# A helical minibinder against an archaeal PadR domain

Target, an archaeal transcription regulator PadR N-terminal domain-containing protein: MSDPTESTPCCPPDCCDMRGLLTFQILWELDKEEMNGQQIAEKIAVRRGSKPTPGTIYPALKELKQGGLIKGRRNGRQIIYHLTPEGKKGLAEASRYFLQAFGDIAEDVKVKVIVIKGEDCGC

Starting binder, 71 residues: SEEEKKAAMAAVIAANQISIEKLKELLKNAKPGDAREVLREVMQTMLKGFGMFMSNLIMMRKEKNEDDDDD

A model of the two together, with the target as the first chain:
Amino acid sequence: MSDPTESTPCCPPDCCDMRGLLTFQILWELDKEEMNGQQIAEKIAVRRGSKPTPGTIYPALKELKQGGLIKGRRNGRQIIYHLTPEGKKGLAEASRYFLQAFGDIAEDVKVKVIVIKGEDCGC
Amino acid sequence: SEEEKKAAMAAVIAANQISIEKLKELLKNAKPGDAREVLREVMQTMLKGFGMFMSNLIMMRKEKNEDDDDD
């Protein structure tokens, strides 16, 4: 049993890593309010400066739906998504893990960023 | 199976812990001139590790009941 999608190393690390971040961002936005897929993409674009493509966001929505973390209901020609109770639990679990696993590193990085403050903004 | 899914998540968590320990060592030894490289490595490690966690979290919750996906 092989992983065809994982066996393609030509995918940039950011692309592959972004799948997991994208699913988390979707859950985070839906915890605030219900939205259709386009609205979710727009909310995420505000934070990233670029809008996820339909080829990126809709597979992520499908995974979350298949995992029972979100549910869609038809509203006219649109599907409005919301978190299920399992989705709320999953968001909380992921948030807790992030803080437990990376929280102290994130604090340490904040201190180091101050040290480089005058140089990195030059891009 | 449920056992295999739990084992996969445990492996992800263990692998992330190893990467975190290496990152802590990098941060401990970092010089001011290394800050940009250190920040890039930290971000890359966190995104990869968290992404793997999210993928497994979703996989663990997948069920054979996928016929209830529309309403």

The site is mostly helical. The binder's two helices cover a nonpolar stretch of the target that includes Leu21, Phe24, Tyr97, Phe98, Phe102 and Ile105, bordered by acidic residues such as Glu86, Glu93 and Asp104. All structures and effects here come from structure prediction, and binding has not been measured.

Each round mutates the parent, the best binder so far. Mutated residues belong to the binder, and their contact partners to the target.

## Round 1: p.Lys24Tyr, p.Gln44Glu, p.Leu57Ile, p.Asp69Ala

Lys24 forms a salt bridge with target Asp104 and touches Ile105, Leu57 rests against Glu93, and Gln44 and Asp69 have no stable partner. Predicted affinity is much lower. The variant cannot be placed reliably on the target, so the cause stays open.

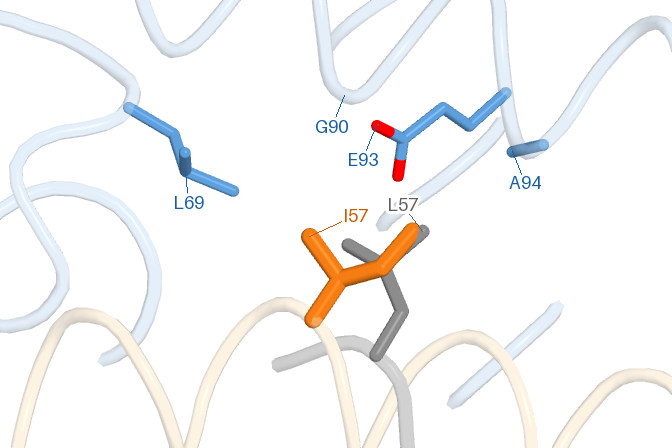
p.Leu57Ile near target Leu69, Gly90, Glu93 and Ala94, with the old side chain gray, the new one orange and target residues blue. In every panel, a dashed line is a polar contact in that particular model; only those that persist from model to model count as bonds in the text.

## Round 2: p.Ile18Pro, p.Leu47Ala, p.Lys48Arg, p.Leu57Ile

Leu47 contacts target Leu21, Lys48 contacts Asp17 and Leu57 contacts Glu93, while Ile18 is free of the target. The set is predicted to weaken binding. Ala47 still reaches Leu21, but Arg48 loses its partner and Ile57 only grazes the surface. Proline, lacking a backbone NH, may also distort the first helix.

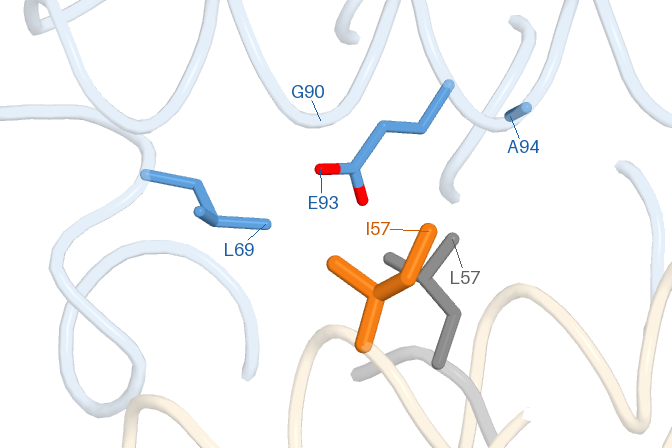
p.Leu57Ile beside target Leu69, Gly90, Glu93 and Ala94.

## Round 3: p.Gly51Tyr, p.Phe53His, p.Met54Val, p.Lys62Arg

Gly51 skims target Asp17 and Gly20, Phe53 meets Ala94 and Tyr97, Met54 covers Gly20, Thr23 and Phe24, and Lys62 touches Gln66. Predicted affinity decreases sharply. No dependable complex emerges. Tyrosine may crowd the space glycine leaves, and valine may fall short of methionine's partners.

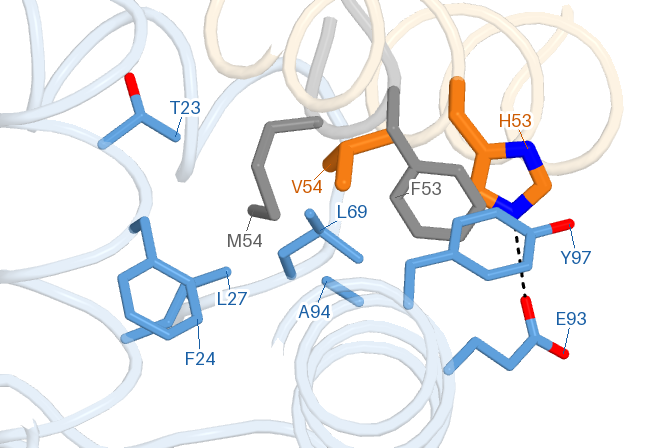
p.Met54Val and p.Phe53His near target Thr23, Phe24, Ala94 and Tyr97.

## Round 4: p.Met46Phe, p.Lys48His, p.Arg61Gln, p.Asp70Ser

Met46 lies against target Phe98 and Phe102, and Lys48 against Asp17. Arg61 touches Leu69 and forms salt bridges with Glu86 and Glu93, while Asp70 has no partner. Predicted affinity is lower. Phe46 adds Leu21, His48 loses Asp17, and Gln61 touches Leu69 and Glu86 without salt bridges. These effects cannot be separated.

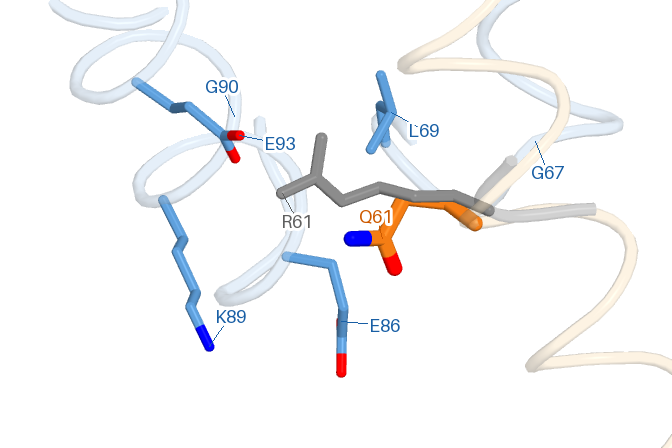
p.Arg61Gln among target Leu69, Glu86 and Glu93.

## Round 5: p.Gly49Leu

Gly49, in the second helix, only brushes target Phe102. The mutation is predicted to strengthen binding, and the variant becomes the parent. Leu49 sits against the Phe102 ring, probably filling nonpolar space that glycine leaves empty. Leucine also favors a helix more than glycine does.

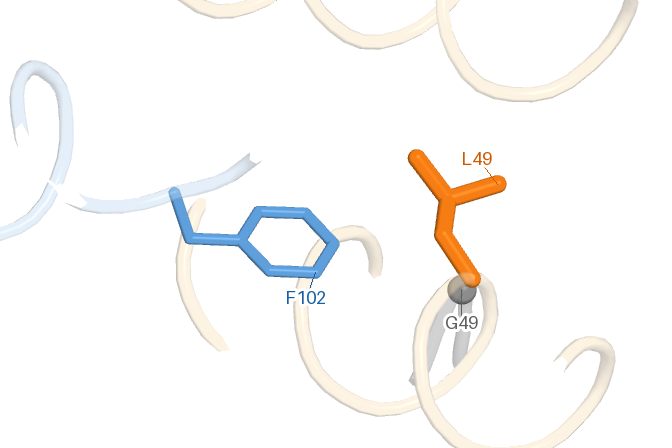
p.Gly49Leu next to target Phe102.

## Round 6: p.Leu27Phe, p.Ala30Gly, p.Arg36Asn, p.Asp71Met

Leu27 contacts target Lys112, which Ala30 grazes. Arg36 touches Ile116, and Asp71 is unpaired. Predicted affinity decreases. Phe27 adds Asp108 and Val109, and Met71 finds target Lys62, but Gly30 loses contact, Asn36 hardly reaches Ile116 and binder Leu39 leaves Val113. These losses may outweigh the gains.

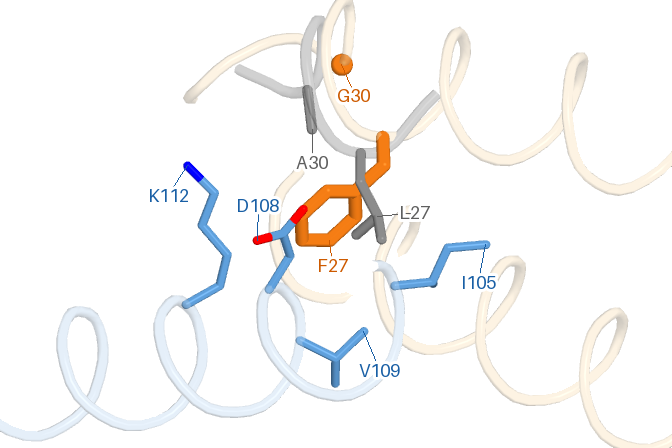
p.Leu27Phe and p.Ala30Gly near target Asp108, Val109 and Lys112.

## Round 7: p.Leu47Met

Leu47 lies against target Met18 and Leu21. Predicted affinity is essentially unchanged, and the parent stays. Met47 keeps both partners, suggesting that one nonpolar chain of this size serves as well as the other.

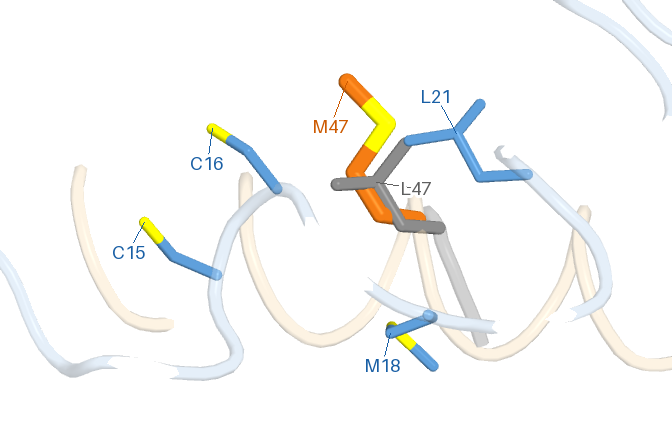
p.Leu47Met beside target Met18 and Leu21.

## Round 8: p.Leu27Trp, p.Ala35Met, p.Leu39Val

Leu27 touches target Lys112, Ala35 touches Ile116, and Leu39 spans Val109, Lys112, Val113 and Ile116. Little changes in predicted affinity, so the parent is kept. Trp27 spreads over Ile105, Asp108, Val109 and Lys112 and hydrogen-bonds to Asp108. Met35 meets Lys112, while the shorter Val39 retains only faint contact. Gains and losses may cancel.

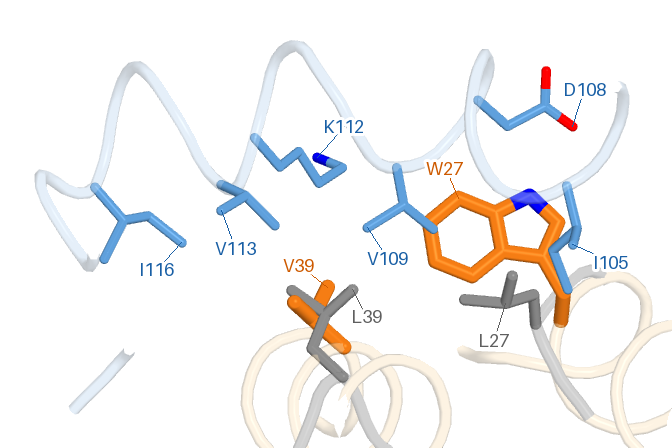
p.Leu27Trp and p.Leu39Val along target Ile105, Asp108, Val109, Lys112 and Val113.

## Round 9: p.Arg40Leu, p.Phe50Asn, p.Met54His

Arg40 grazes target Cys10. Phe50 nestles among Phe24, Ala94, Tyr97, Phe98 and Phe102, and Met54 covers Gly20, Thr23, Phe24 and Ala94. Predicted affinity is far lower. The binder's placement becomes uncertain, plausibly because polar side chains replace nonpolar ones at the center of the interface.

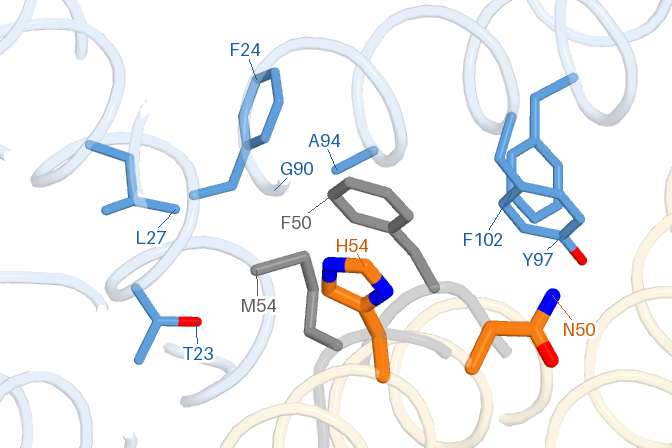
p.Phe50Asn and p.Met54His, laid onto the parent's pose, near target Phe24, Ala94, Tyr97 and Phe102.

## Round 10: p.Leu39Glu, p.Leu57Met, p.Asp70Gln

Leu39 spans target Val109, Lys112, Val113 and Ile116, Leu57 meets Gly90 and Glu93, and Asp70 is unpaired. Predicted affinity holds about level, and the parent remains. Glu39 loses its contacts, Met57 keeps leucine's, and binder Leu27 gains Val109. As in round 8, Leu39 appears less important than its contacts suggest.

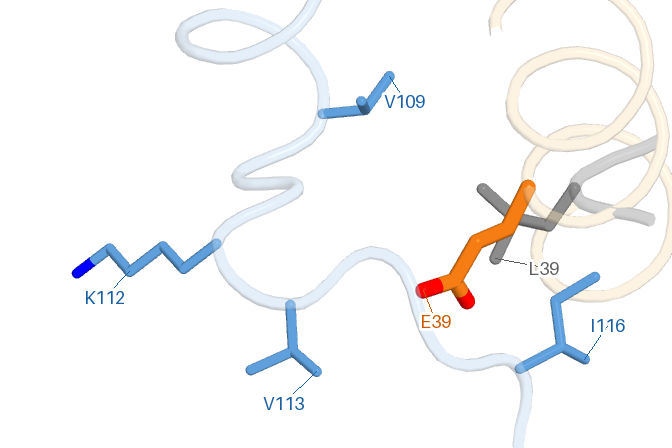
p.Leu39Glu near target Val109, Lys112, Val113 and Ile116.

## Round 11: p.Met46Gln, p.Asp70Asn, p.Asp71Asn

Met46 rests on target Phe102 and Ile105, while neither aspartate has a steady partner. Together the mutations are predicted to weaken binding. Gln46 keeps both contacts and hydrogen-bonds to the Ala101 backbone, but binder Asn16 loses its hydrogen bond to Tyr97. An amide may suit this nonpolar spot less well than methionine.

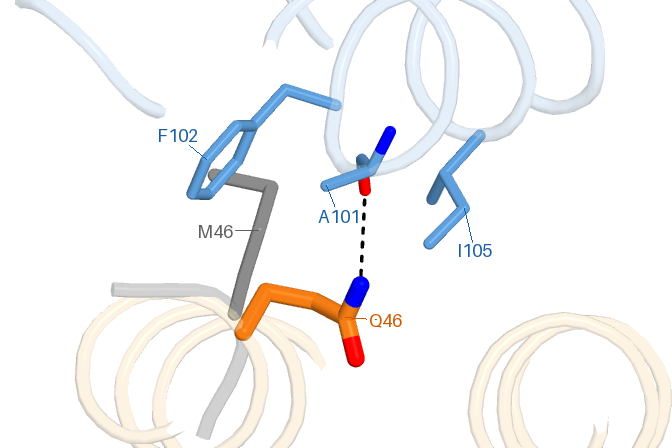
p.Met46Gln beside target Ala101, Phe102 and Ile105.

## Round 12: p.Met59Gln

Met59 makes no lasting contact with the target. Predicted affinity stays about the same, and the parent is retained. Gln59 is also unpaired, as expected for a position outside the interface.

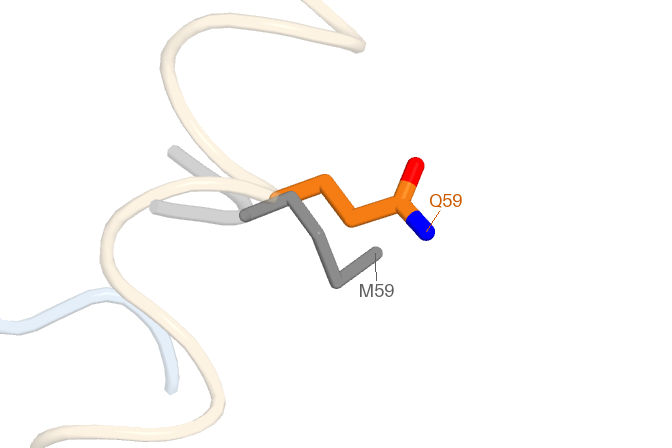
p.Met59Gln, with no target residue close enough to draw.

## Round 13: p.Ile13Phe

Ile13, in the first helix, lies against target Tyr97. Predicted affinity decreases steeply. Phe13 still touches Tyr97, so the contacts do not explain the drop. The larger ring may simply fit poorly.

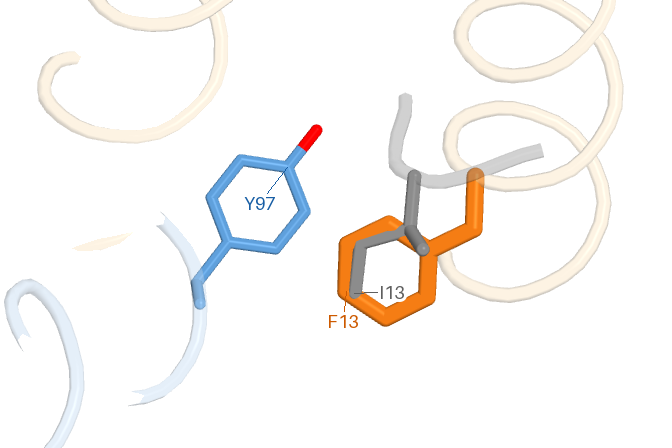
p.Ile13Phe next to target Tyr97.

## Round 14: p.Leu27Trp, p.Arg36Phe, p.Met46Tyr, p.Met54Val

Leu27 contacts target Lys112 and Arg36 contacts Ile116. Met46 meets Phe102 and Ile105, and Met54 covers Gly20, Thr23, Phe24 and Ala94. The combination is predicted to weaken binding greatly. No trustworthy pose results. Trp27 is tolerated in round 8, so suspicion falls on the others, including Val54, which round 3 shares.

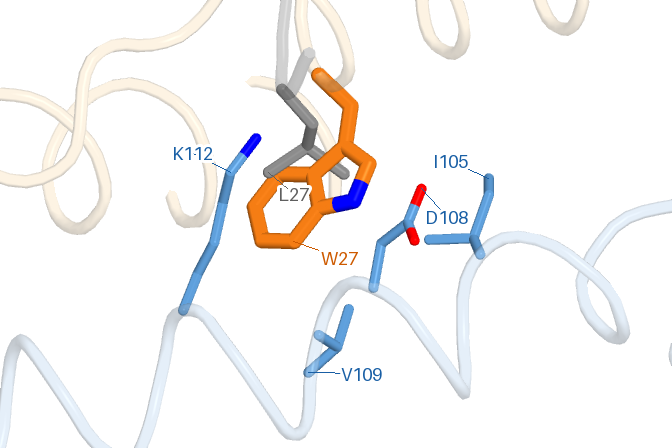
p.Leu27Trp near target Ile105, Asp108, Val109 and Lys112.

## Round 15: p.Ile20Phe, p.Lys24Arg, p.Phe50Met, p.Asp70Glu

Ile20 touches target Ala101, Phe102 and Ile105, and Lys24 pairs with Asp104 and touches Ile105. Phe50 occupies the aromatic cluster around target Phe24 and Phe98, and Asp70 is unpaired. Predicted affinity is much lower. The complex is too uncertain to read contacts from. Losing the ring at 50, as in round 9, or adding bulk at 20 could be responsible.

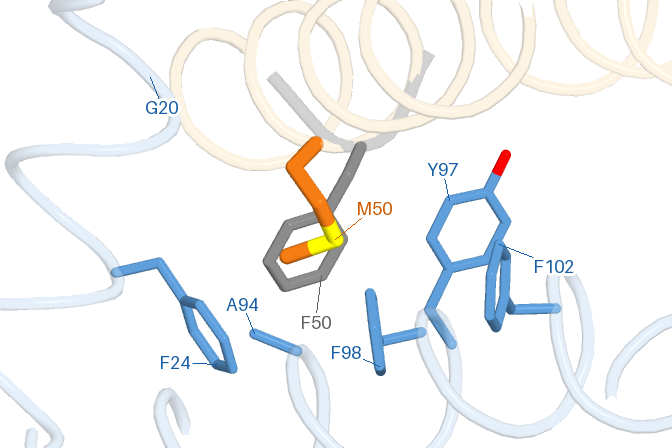
p.Phe50Met among target Phe24, Tyr97, Phe98 and Phe102.

## Round 16: p.Ala35Met, p.Phe53Tyr, p.Ser55Arg

Ala35 touches target Ile116, Phe53 meets Glu93, Ala94 and Tyr97, and Ser55 has no partner. Predicted affinity increases, making this the new parent. Met35 reaches Lys112 as well as Ile116, Tyr53 keeps Ala94 and Tyr97, and Arg55 is unpaired. Binder Met46 gains Ala106, though Met54 loses Thr23 and Leu57 loses Glu93. Methionine's longer reach may help, but no mutation is tested alone.

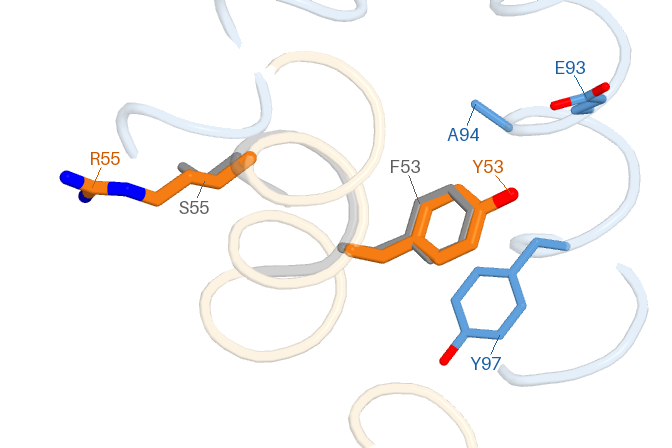
p.Phe53Tyr and p.Ser55Arg, with target Glu93, Ala94 and Tyr97.

## Round 17: p.Ile20Val, p.Leu47Phe, p.Ile58Val, p.Arg61Ile

Ile20 contacts target Ala101, Phe102 and Ile105, Leu47 contacts Cys16 and Leu21, and Ile58 contacts Thr23, Glu63 and Leu64. Arg61 touches Leu69 and pairs with Glu86 and Glu93. Predicted affinity is higher, and all four mutations are carried forward.

Val20 keeps only Phe102, Phe47 covers Pro13, Met18 and Leu21, Val58 shifts to Leu69, and Ile61 meets Leu69 and Glu86. Better nonpolar fit may explain the gain, though the credit is shared. The Arg61 salt bridges appear dispensable, so their loss need not explain round 4.

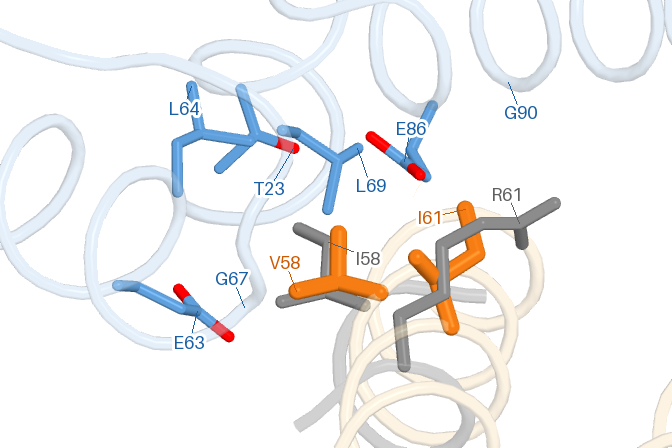
p.Arg61Ile and p.Ile58Val near target Thr23, Glu63, Leu64, Leu69 and Glu86.

## The resulting design

The best design comes from round 17: SEEEKKAAMAAVIAANQISVEKLKELLKNAKPGDMREVLREVMQTMFKLFGMYMRNLVMMIKEKNEDDDDD

It combines the mutations of rounds 5, 16 and 17. Its interface is modelled with confidence, and its predicted affinity is much higher than the starting binder's. Binder Arg55 now forms a salt bridge with target Glu63, although it also lies near the like-charged Arg19.

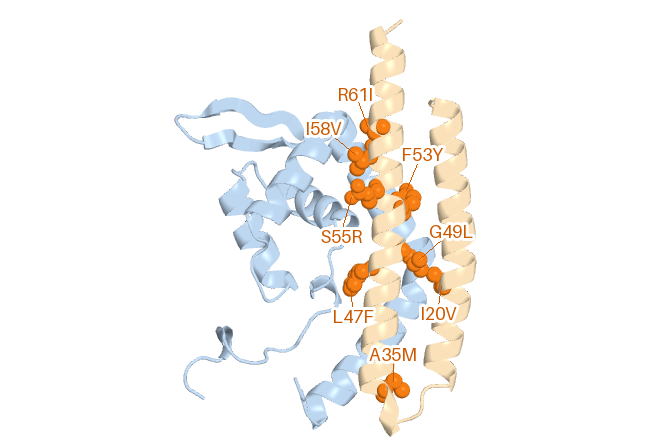
The whole final complex, with the target pale blue, the binder pale orange and side chains that differ from the start as orange spheres.

## What the target wants

The predictions favor a nonpolar face on the binder's second helix. Its center is an aromatic Phe50 in the cluster of target Phe24, Tyr97, Phe98 and Phe102, flanked by flexible Met46 and Met54. Every variant replacing one of these has lower predicted affinity, though always alongside other mutations. The clearest single-mutation preferences are leucine over glycine at 49, against target Phe102, and isoleucine over phenylalanine at 13, against target Tyr97.

With less certainty, the predictions favor methionine at binder position 35, aromatic rings at 47 and 53, arginine at 55, and compact branched side chains at 20, 58 and 61. Positions 39 and 59 appear tolerant. The predictions argue against polar residues in the core, and probably against proline in the first helix or bulk at 51. Extra contacts at the edge, as with larger rings at 27, do not by themselves signal higher predicted affinity.